How does a protein get a grip on a surface that is part grease and part charge? This site on a bacterial NYN domain-containing protein mixes helical hydrocarbon side chains and aromatic rings with acidic residues. A binder, here a nanobody, has to cover the oily parts without stranding the charges away from water.

The target: MQKPLDNFAYIDNTNLYKGCKAEGFKVDYIKFRRYLTERHKVKIAYMFIGFVAGNEEMYKQFQEWGYTLIFKPTIPNEGAIKGNCDAELVLQATIDFYEKKYEQAIIVTSDGDFACLVKFLQKSNSLGAILSPRLSERCSSLLKRIGVKITFLPEVKNLIEYIK

The starting nanobody: QVQLQESGGGLVQPGGSLRLSCAASGRVDSIIIASWFRQAPGKEREFVATAIWVLGMIFYADSVQGRFTVSRDNAKNTVYLQMNSLKPEDTAVYYCAIFAQVSPGRFKYYWGQGTQVTVSS

Predicted complex (target, then binder):
Amino acid sequence: MQKPLDNFAYIDNTNLYKGCKAEGFKVDYIKFRRYLTERHKVKIAYMFIGFVAGNEEMYKQFQEWGYTLIFKPTIPNEGAIKGNCDAELVLQATIDFYEKKYEQAIIVTSDGDFACLVKFLQKSNSLGAILSPRLSERCSSLLKRIGVKITFLPEVKNLIEYIK
Amino acid sequence: QVQLQESGGGLVQPGGSLRLSCAASGRVDSIIIASWFRQAPGKEREFVATAIWVLGMIFYADSVQGRFTVSRDNAKNTVYLQMNSLKPEDTAVYYCAIFAQVSPGRFKYYWGQGTQVTVSS
């Protein structure tokens, strides 16, 4: 038997950031990257994020902290297009599955727009975890009805929260 | 070896319709993912649509949402882009790309050479 591959994480960063903030805390991205490595064997942490001019230092910091950034496409004067970040995340995770790049995928979202991807990964025995930035009552029912274990990040905030 | 040929482009008046075809020649067991991109003169290539049929998910750029539809005919190894309510801003060379199973356990990406769509009054 060959050694198991490591896992990849697929992070909807807007959902992560806004979800944790809505639950009363800020994510420490250094602690979160460590959490992904230690708890989920994540080798590559893909962060799907919109490109905003003027934020280049923040993007450099995310890369230095161990995230691989994938910028969702935007159209000038319209900002981030609903569904485009979703498209890039779903596309990358699906191609990586067929190319056998990871043992299991870690999907970081509370958004039901990813339910079809999660179902596919579960059926293929390639779903490692769903990490929801929101507590259960505010996590999408579409994700919860799949019947897979969801880790609710507010319940482990002591491991990942930013403390000034 | 798989090759993609786009067809169905041409000149059309604003408000008109065109259906682009992207036919794969050679051995293709199934088309897993298909994408359409476009490039207007002097501009960078932009996303139009991506269909991930294995997941039942189709994504469209906001500029074409509700006007364009992606579909496929697996028996013909062909992907389609139905373009309705065309606008001058849709003028571009349209490219298809597919991620396909070419044999058991073997998957490859292919890009077409493009087809011109011109929408003018």

All structures and binding effects here are computed estimates, with no experiment to back them yet. Each candidate is made from the best design so far, the baseline, and compared with it. Numbering is sequential along each chain, not an antibody scheme, and residues belong to the nanobody unless marked as the target's.

Q: In CDR3, F99 rests against target I95, Y98 and E99. What does adding a hydroxyl with F99Y do?

A: It brings a predicted gain and becomes the baseline. Y99 keeps its ring against target Y98 and hydrogen-bonds to target E99, so it likely helps by giving that acid a polar partner.

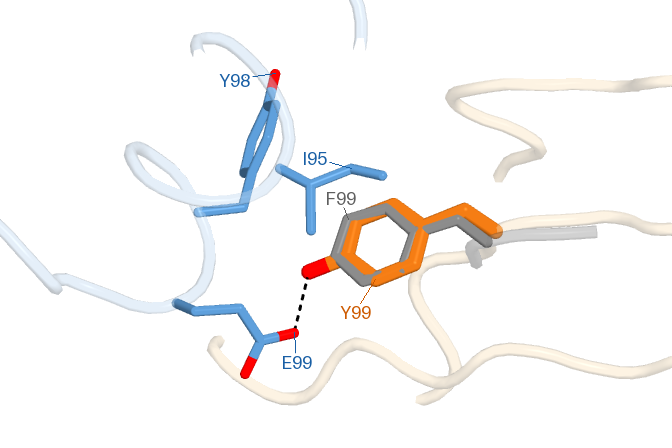
F99Y beside target I95, Y98 and E99, with the old side chain gray, the new one orange and target residues blue. Here and below, any dashes link polar atoms that lie close in one sampled model; a bond that most other predictions lack is treated as absent in the text.

Q: I33 in CDR1 touches target L91 and I95, I52 in CDR2 meets target V90 and L91, and Y109 in CDR3 meets target I95. How do I33S, I52P and Y109W fare?

A: The predicted loss is large. No reliable binding pose emerges, plausibly because two isoleucines that cover the oily helix disappear together.

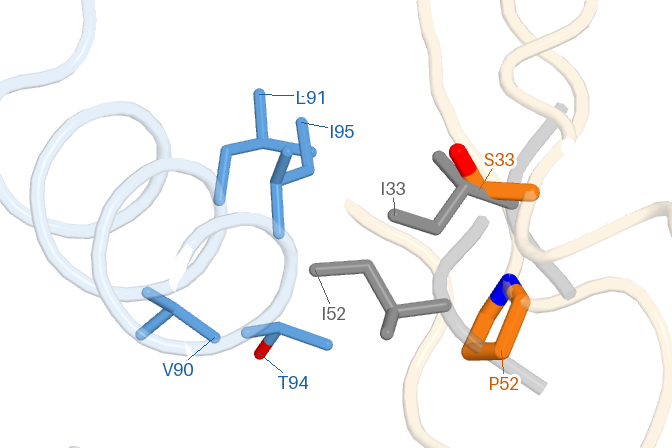
I52P and I33S overlaid on the baseline pose, near target V90, L91 and I95.

Q: What about I33T, Y99F and Y109V? I33 contacts target L91 and I95, Y99 engages target Y98 and E99, and Y109 touches target I95.

A: This is a large predicted loss, and the nanobody cannot be placed with confidence. Phenylalanine at 99 is compatible with the starting pose, so suspicion falls on the other swaps or the combination.

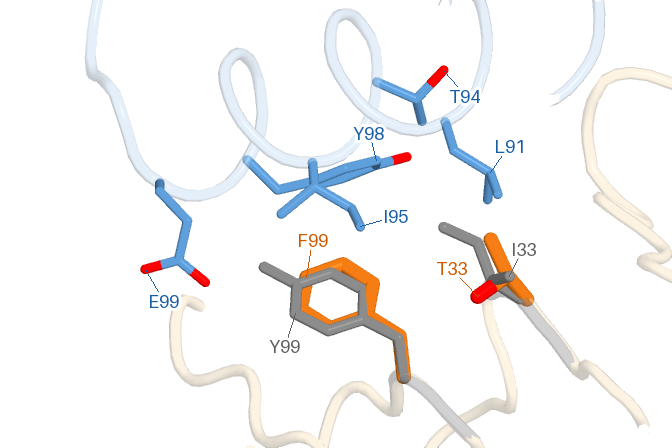
Y99F and I33T overlaid on the baseline pose, near target L91, I95, Y98 and E99.

Q: I52 sits on target V90 and L91, its CDR2 neighbor V54 on target F120, and Y99 on target Y98 and E99. What follows from I52W, V54S and Y99F?

A: A large predicted loss follows, with no dependable pose. Tryptophan may crowd the helix, while serine offers an aromatic ring little oily surface.

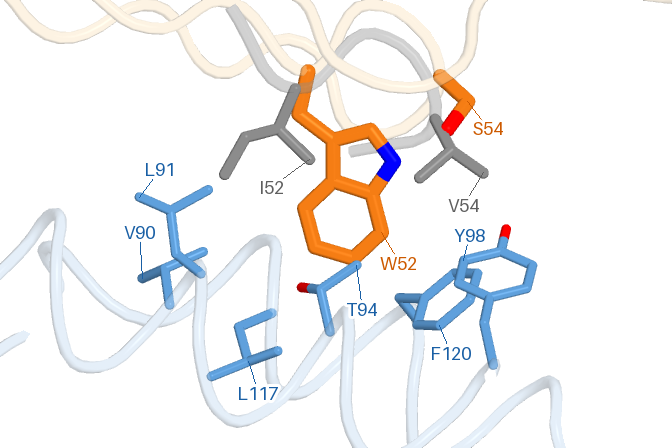
I52W and V54S overlaid on the baseline pose, near target V90, L91 and F120.

Q: F59 in CDR2 covers target D86, A87 and V90. Y99 bonds to target E99 and, like F107 in CDR3, touches target Y98. What do F59Y, Y99W and F107L do?

A: They produce a large predicted loss. In a shifted pose, Y59 keeps only target A87, W99 meets target I95 without the hydrogen bond, and I52 leaves target V90. L107 reaches target I95, Y98 and E99, apparently too little to compensate.

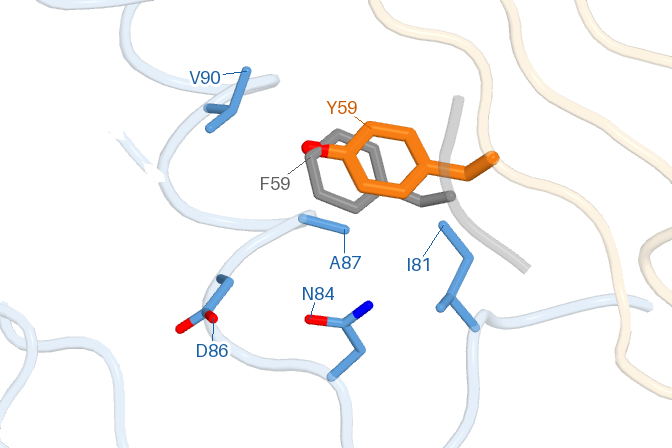
F59Y with target D86, A87 and V90.

Q: Within CDR2, I52 contacts target V90 and L91, L55 target L117 and F120, and M57 target V90 and C116. How does the loop take I52N, L55M and M57Y?

A: The candidate suffers a large predicted loss. Its placement is uncertain, though a polar asparagine facing hydrocarbon is one possible cause.

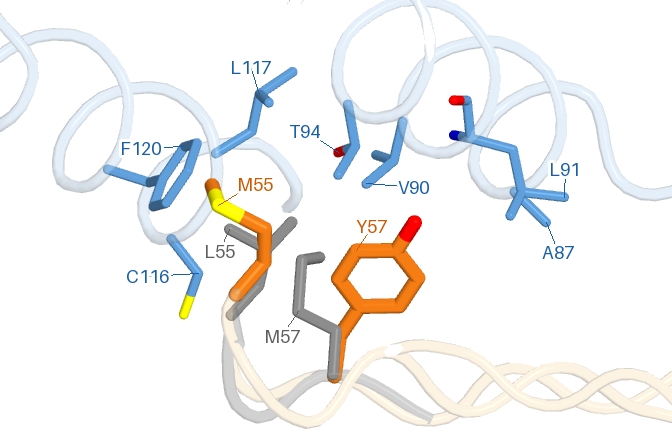
L55M and M57Y overlaid on the baseline pose, near target V90, C116, L117 and F120.

Q: I32 in CDR1 leans on target Y98, F59 on target D86, A87 and V90, and Y99 on target Y98 and E99. What happens with I32T, F59L and Y99G?

A: Predicted binding is about unchanged, and the baseline stays. T32 and G99 make no lasting contact, while L59 meets target C85 and A87. New contacts may offset those lost: framework F47 reaches target A87, I52 reaches target T94, and Y60 forms a backbone hydrogen bond to target N84.

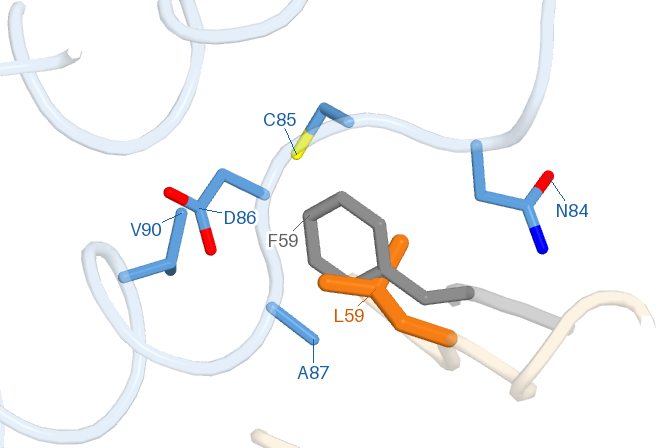
F59L with target C85, D86, A87 and V90.

Q: I33 lies against target L91 and I95. What does the single swap I33M change?

A: It causes a large predicted loss, leaving no trustworthy pose. Methionine is also hydrophobic and similar in size, which suggests that isoleucine's stiffer, branched shape matters here.

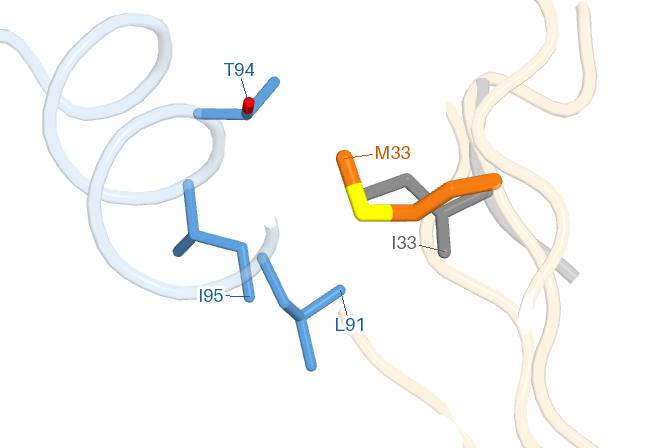
I33M with target L91, T94 and I95.

Q: I32 touches target Y98. How does I32P fare alone?

A: The result is a large predicted loss with an unresolved pose. Since the candidate carrying T32 gives up this contact and holds level, the trouble may be proline's restriction of the CDR1 backbone.

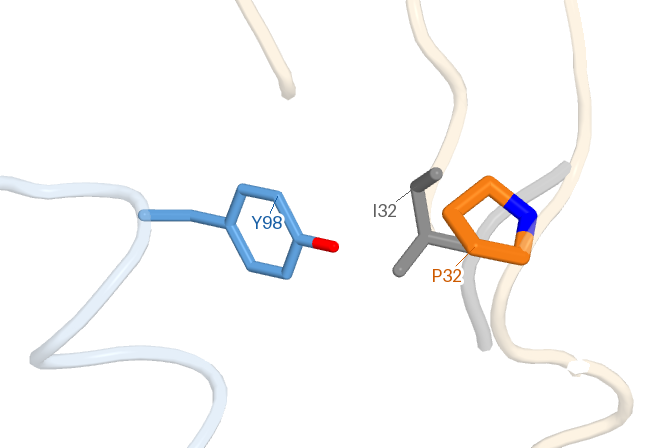
I32P overlaid on the baseline pose, beside target Y98.

Q: L55 meets target L117 and F120, M57 target V90 and C116, and F59 target D86, A87 and V90. Where do L55H, M57Y and F59M lead?

A: They lead to a large predicted loss. The nanobody docks differently, with H55 on target P73, Y57 on target P76 and M59 just grazing target A53. The more polar loop probably no longer matches the original patch.

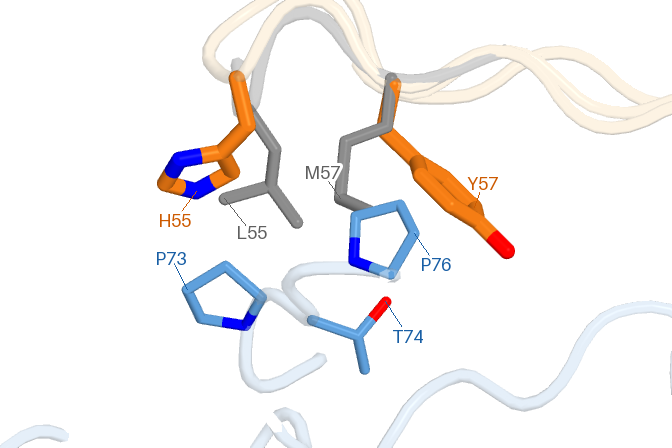
L55H and M57Y near target P73 and P76, with the baseline overlaid on the candidate's pose.

Q: I52 presses on target V90 and L91. Does moving one methyl group, with I52L, matter?

A: Yes, the predicted loss is large, and no convincing pose remains. These side chains are isomers, so the position seems to depend on shape as well as oiliness.

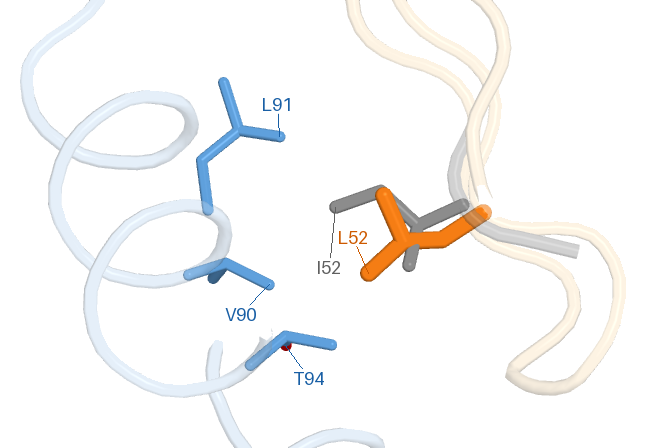
I52L overlaid on the baseline pose, near target V90, L91 and T94.

Q: What about I52V, V54Y and L55V? I52 covers target V90 and L91, V54 touches target F120, and L55 spans target L117 and F120.

A: Together they give a large predicted loss. The nanobody relocates: Y54 meets target P73, V52 only brushes target F51 and P73, and V55 has no stable partner. Shortening two side chains while enlarging another may spoil the loop's contour.

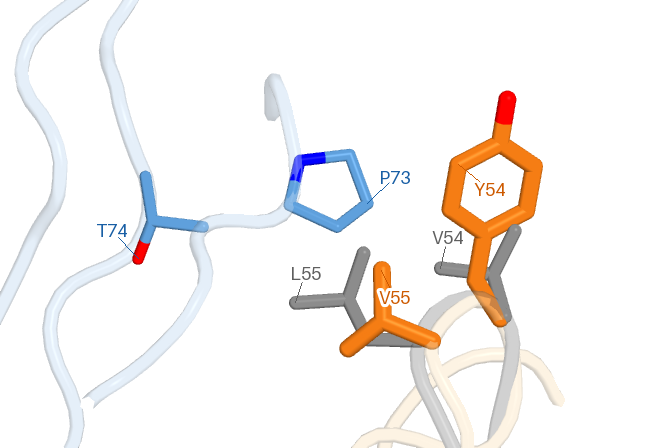
L55V and V54Y near target P73 and T74, with the baseline overlaid on the candidate's pose.

Q: V54 touches target F120, Y109 touches target I95, and I58 in CDR2 has no consistent contact. What comes of V54P, I58T and Y109R?

A: A predicted gain results, and all three swaps enter the baseline. P54 contacts both target Y98 and F120, R109 forms a salt bridge with target E99, and T58 stays out of contact. Proline's ring against aromatics and the pairing of opposite charges could both help, but neither is tested alone.

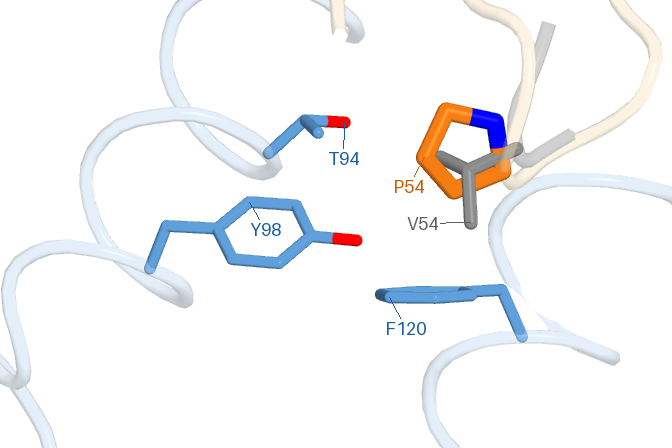
V54P with target T94, Y98 and F120.

Q: S103 in CDR3 makes no regular contact with the target. What does S103A do?

A: The prediction is essentially level, so the baseline keeps serine. A103 also finds no partner, which probably explains the indifference.

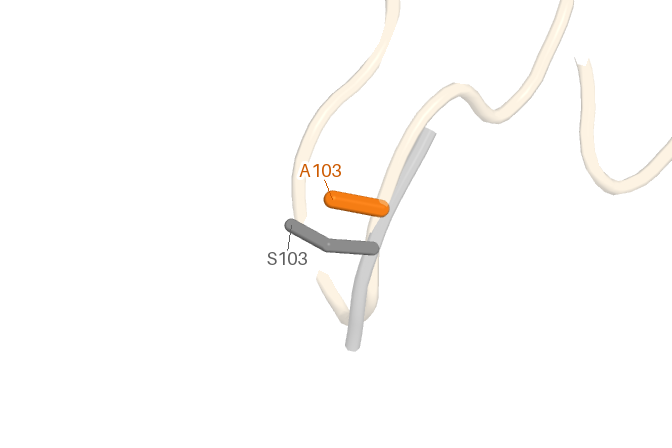
S103A, with no target residue close enough to draw.

Q: L55 nestles against target L117 and F120. How does an amide fare there, with L55Q?

A: It brings a large predicted loss. Q55 still touches target F120 and hydrogen-bonds to target Y98, but the contact with target L117 goes, as does the salt bridge from R109 to target E99. The new bond apparently cannot pay for them.

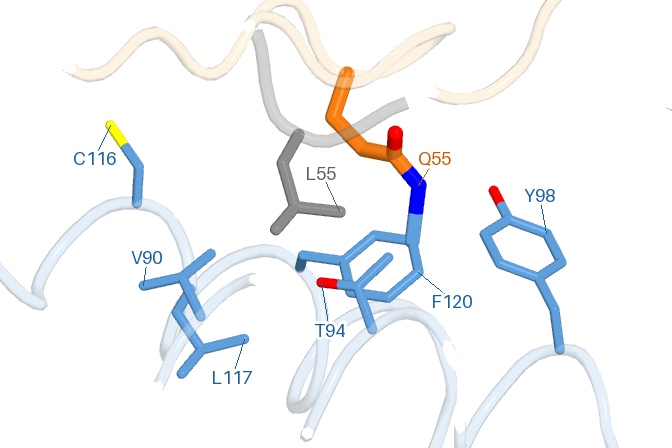
L55Q with target Y98, L117 and F120.

Q: I33 contacts target L91 and I95, T50 in CDR2 target L91, and F59 target D86, A87 and V90. What is the effect of I33W, T50M and F59V?

A: The effect is a large predicted loss. W33 retains its partners and adds target I75, M50 meets target I75 and A87, and V59 loses contact. The pose slides, bringing F37, F47 and L55 onto target P76, G79 and C116, respectively, while M57 leaves target C116 and Y99 stops packing against target E99. The added bulk may push the nanobody out of its fit.

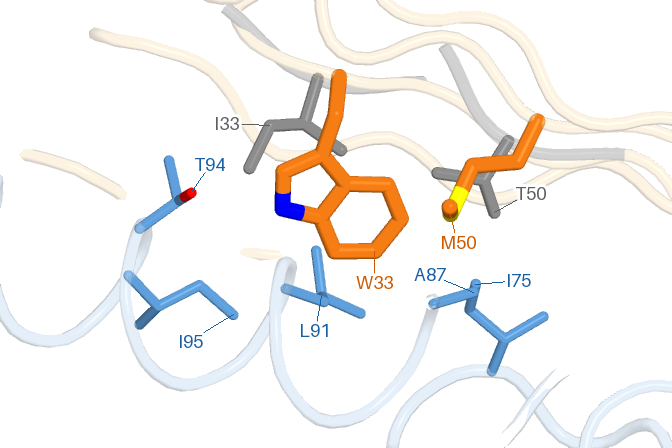
I33W and T50M with target I75, A87, L91 and I95.

The best design overall carries F99Y, V54P, I58T and Y109R. It shows a large predicted gain over the start, with a confidently modeled interface.

Its sequence: QVQLQESGGGLVQPGGSLRLSCAASGRVDSIIIASWFRQAPGKEREFVATAIWPLGMTFYADSVQGRFTVSRDNAKNTVYLQMNSLKPEDTAVYYCAIYAQVSPGRFKRYWGQGTQVTVSS

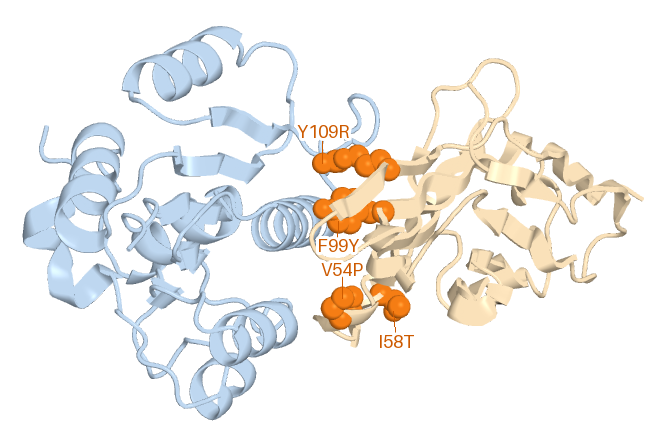
The final complex, with the target pale blue, the nanobody pale orange and side chains that differ from the start as orange spheres.

The predictions favor a closely shaped hydrophobic center. That means isoleucine at 33 and 52 over target V90, L91 and I95, and leucine at 55 against target L117 and F120. M57 and F59 extend this surface toward target C116 and A87, although neither is varied alone.

Around that center, the models favor P54, Y99 and F107 against target Y98, and partners for target E99: a hydrogen-bond donor at 99 and, as part of a combined gain, a positive charge at 109. Y99 appears dispensable when other contacts compensate. The swaps to avoid are proline at 32, a polar side chain at 55, and changes of shape at 33 or 52, even those that look conservative.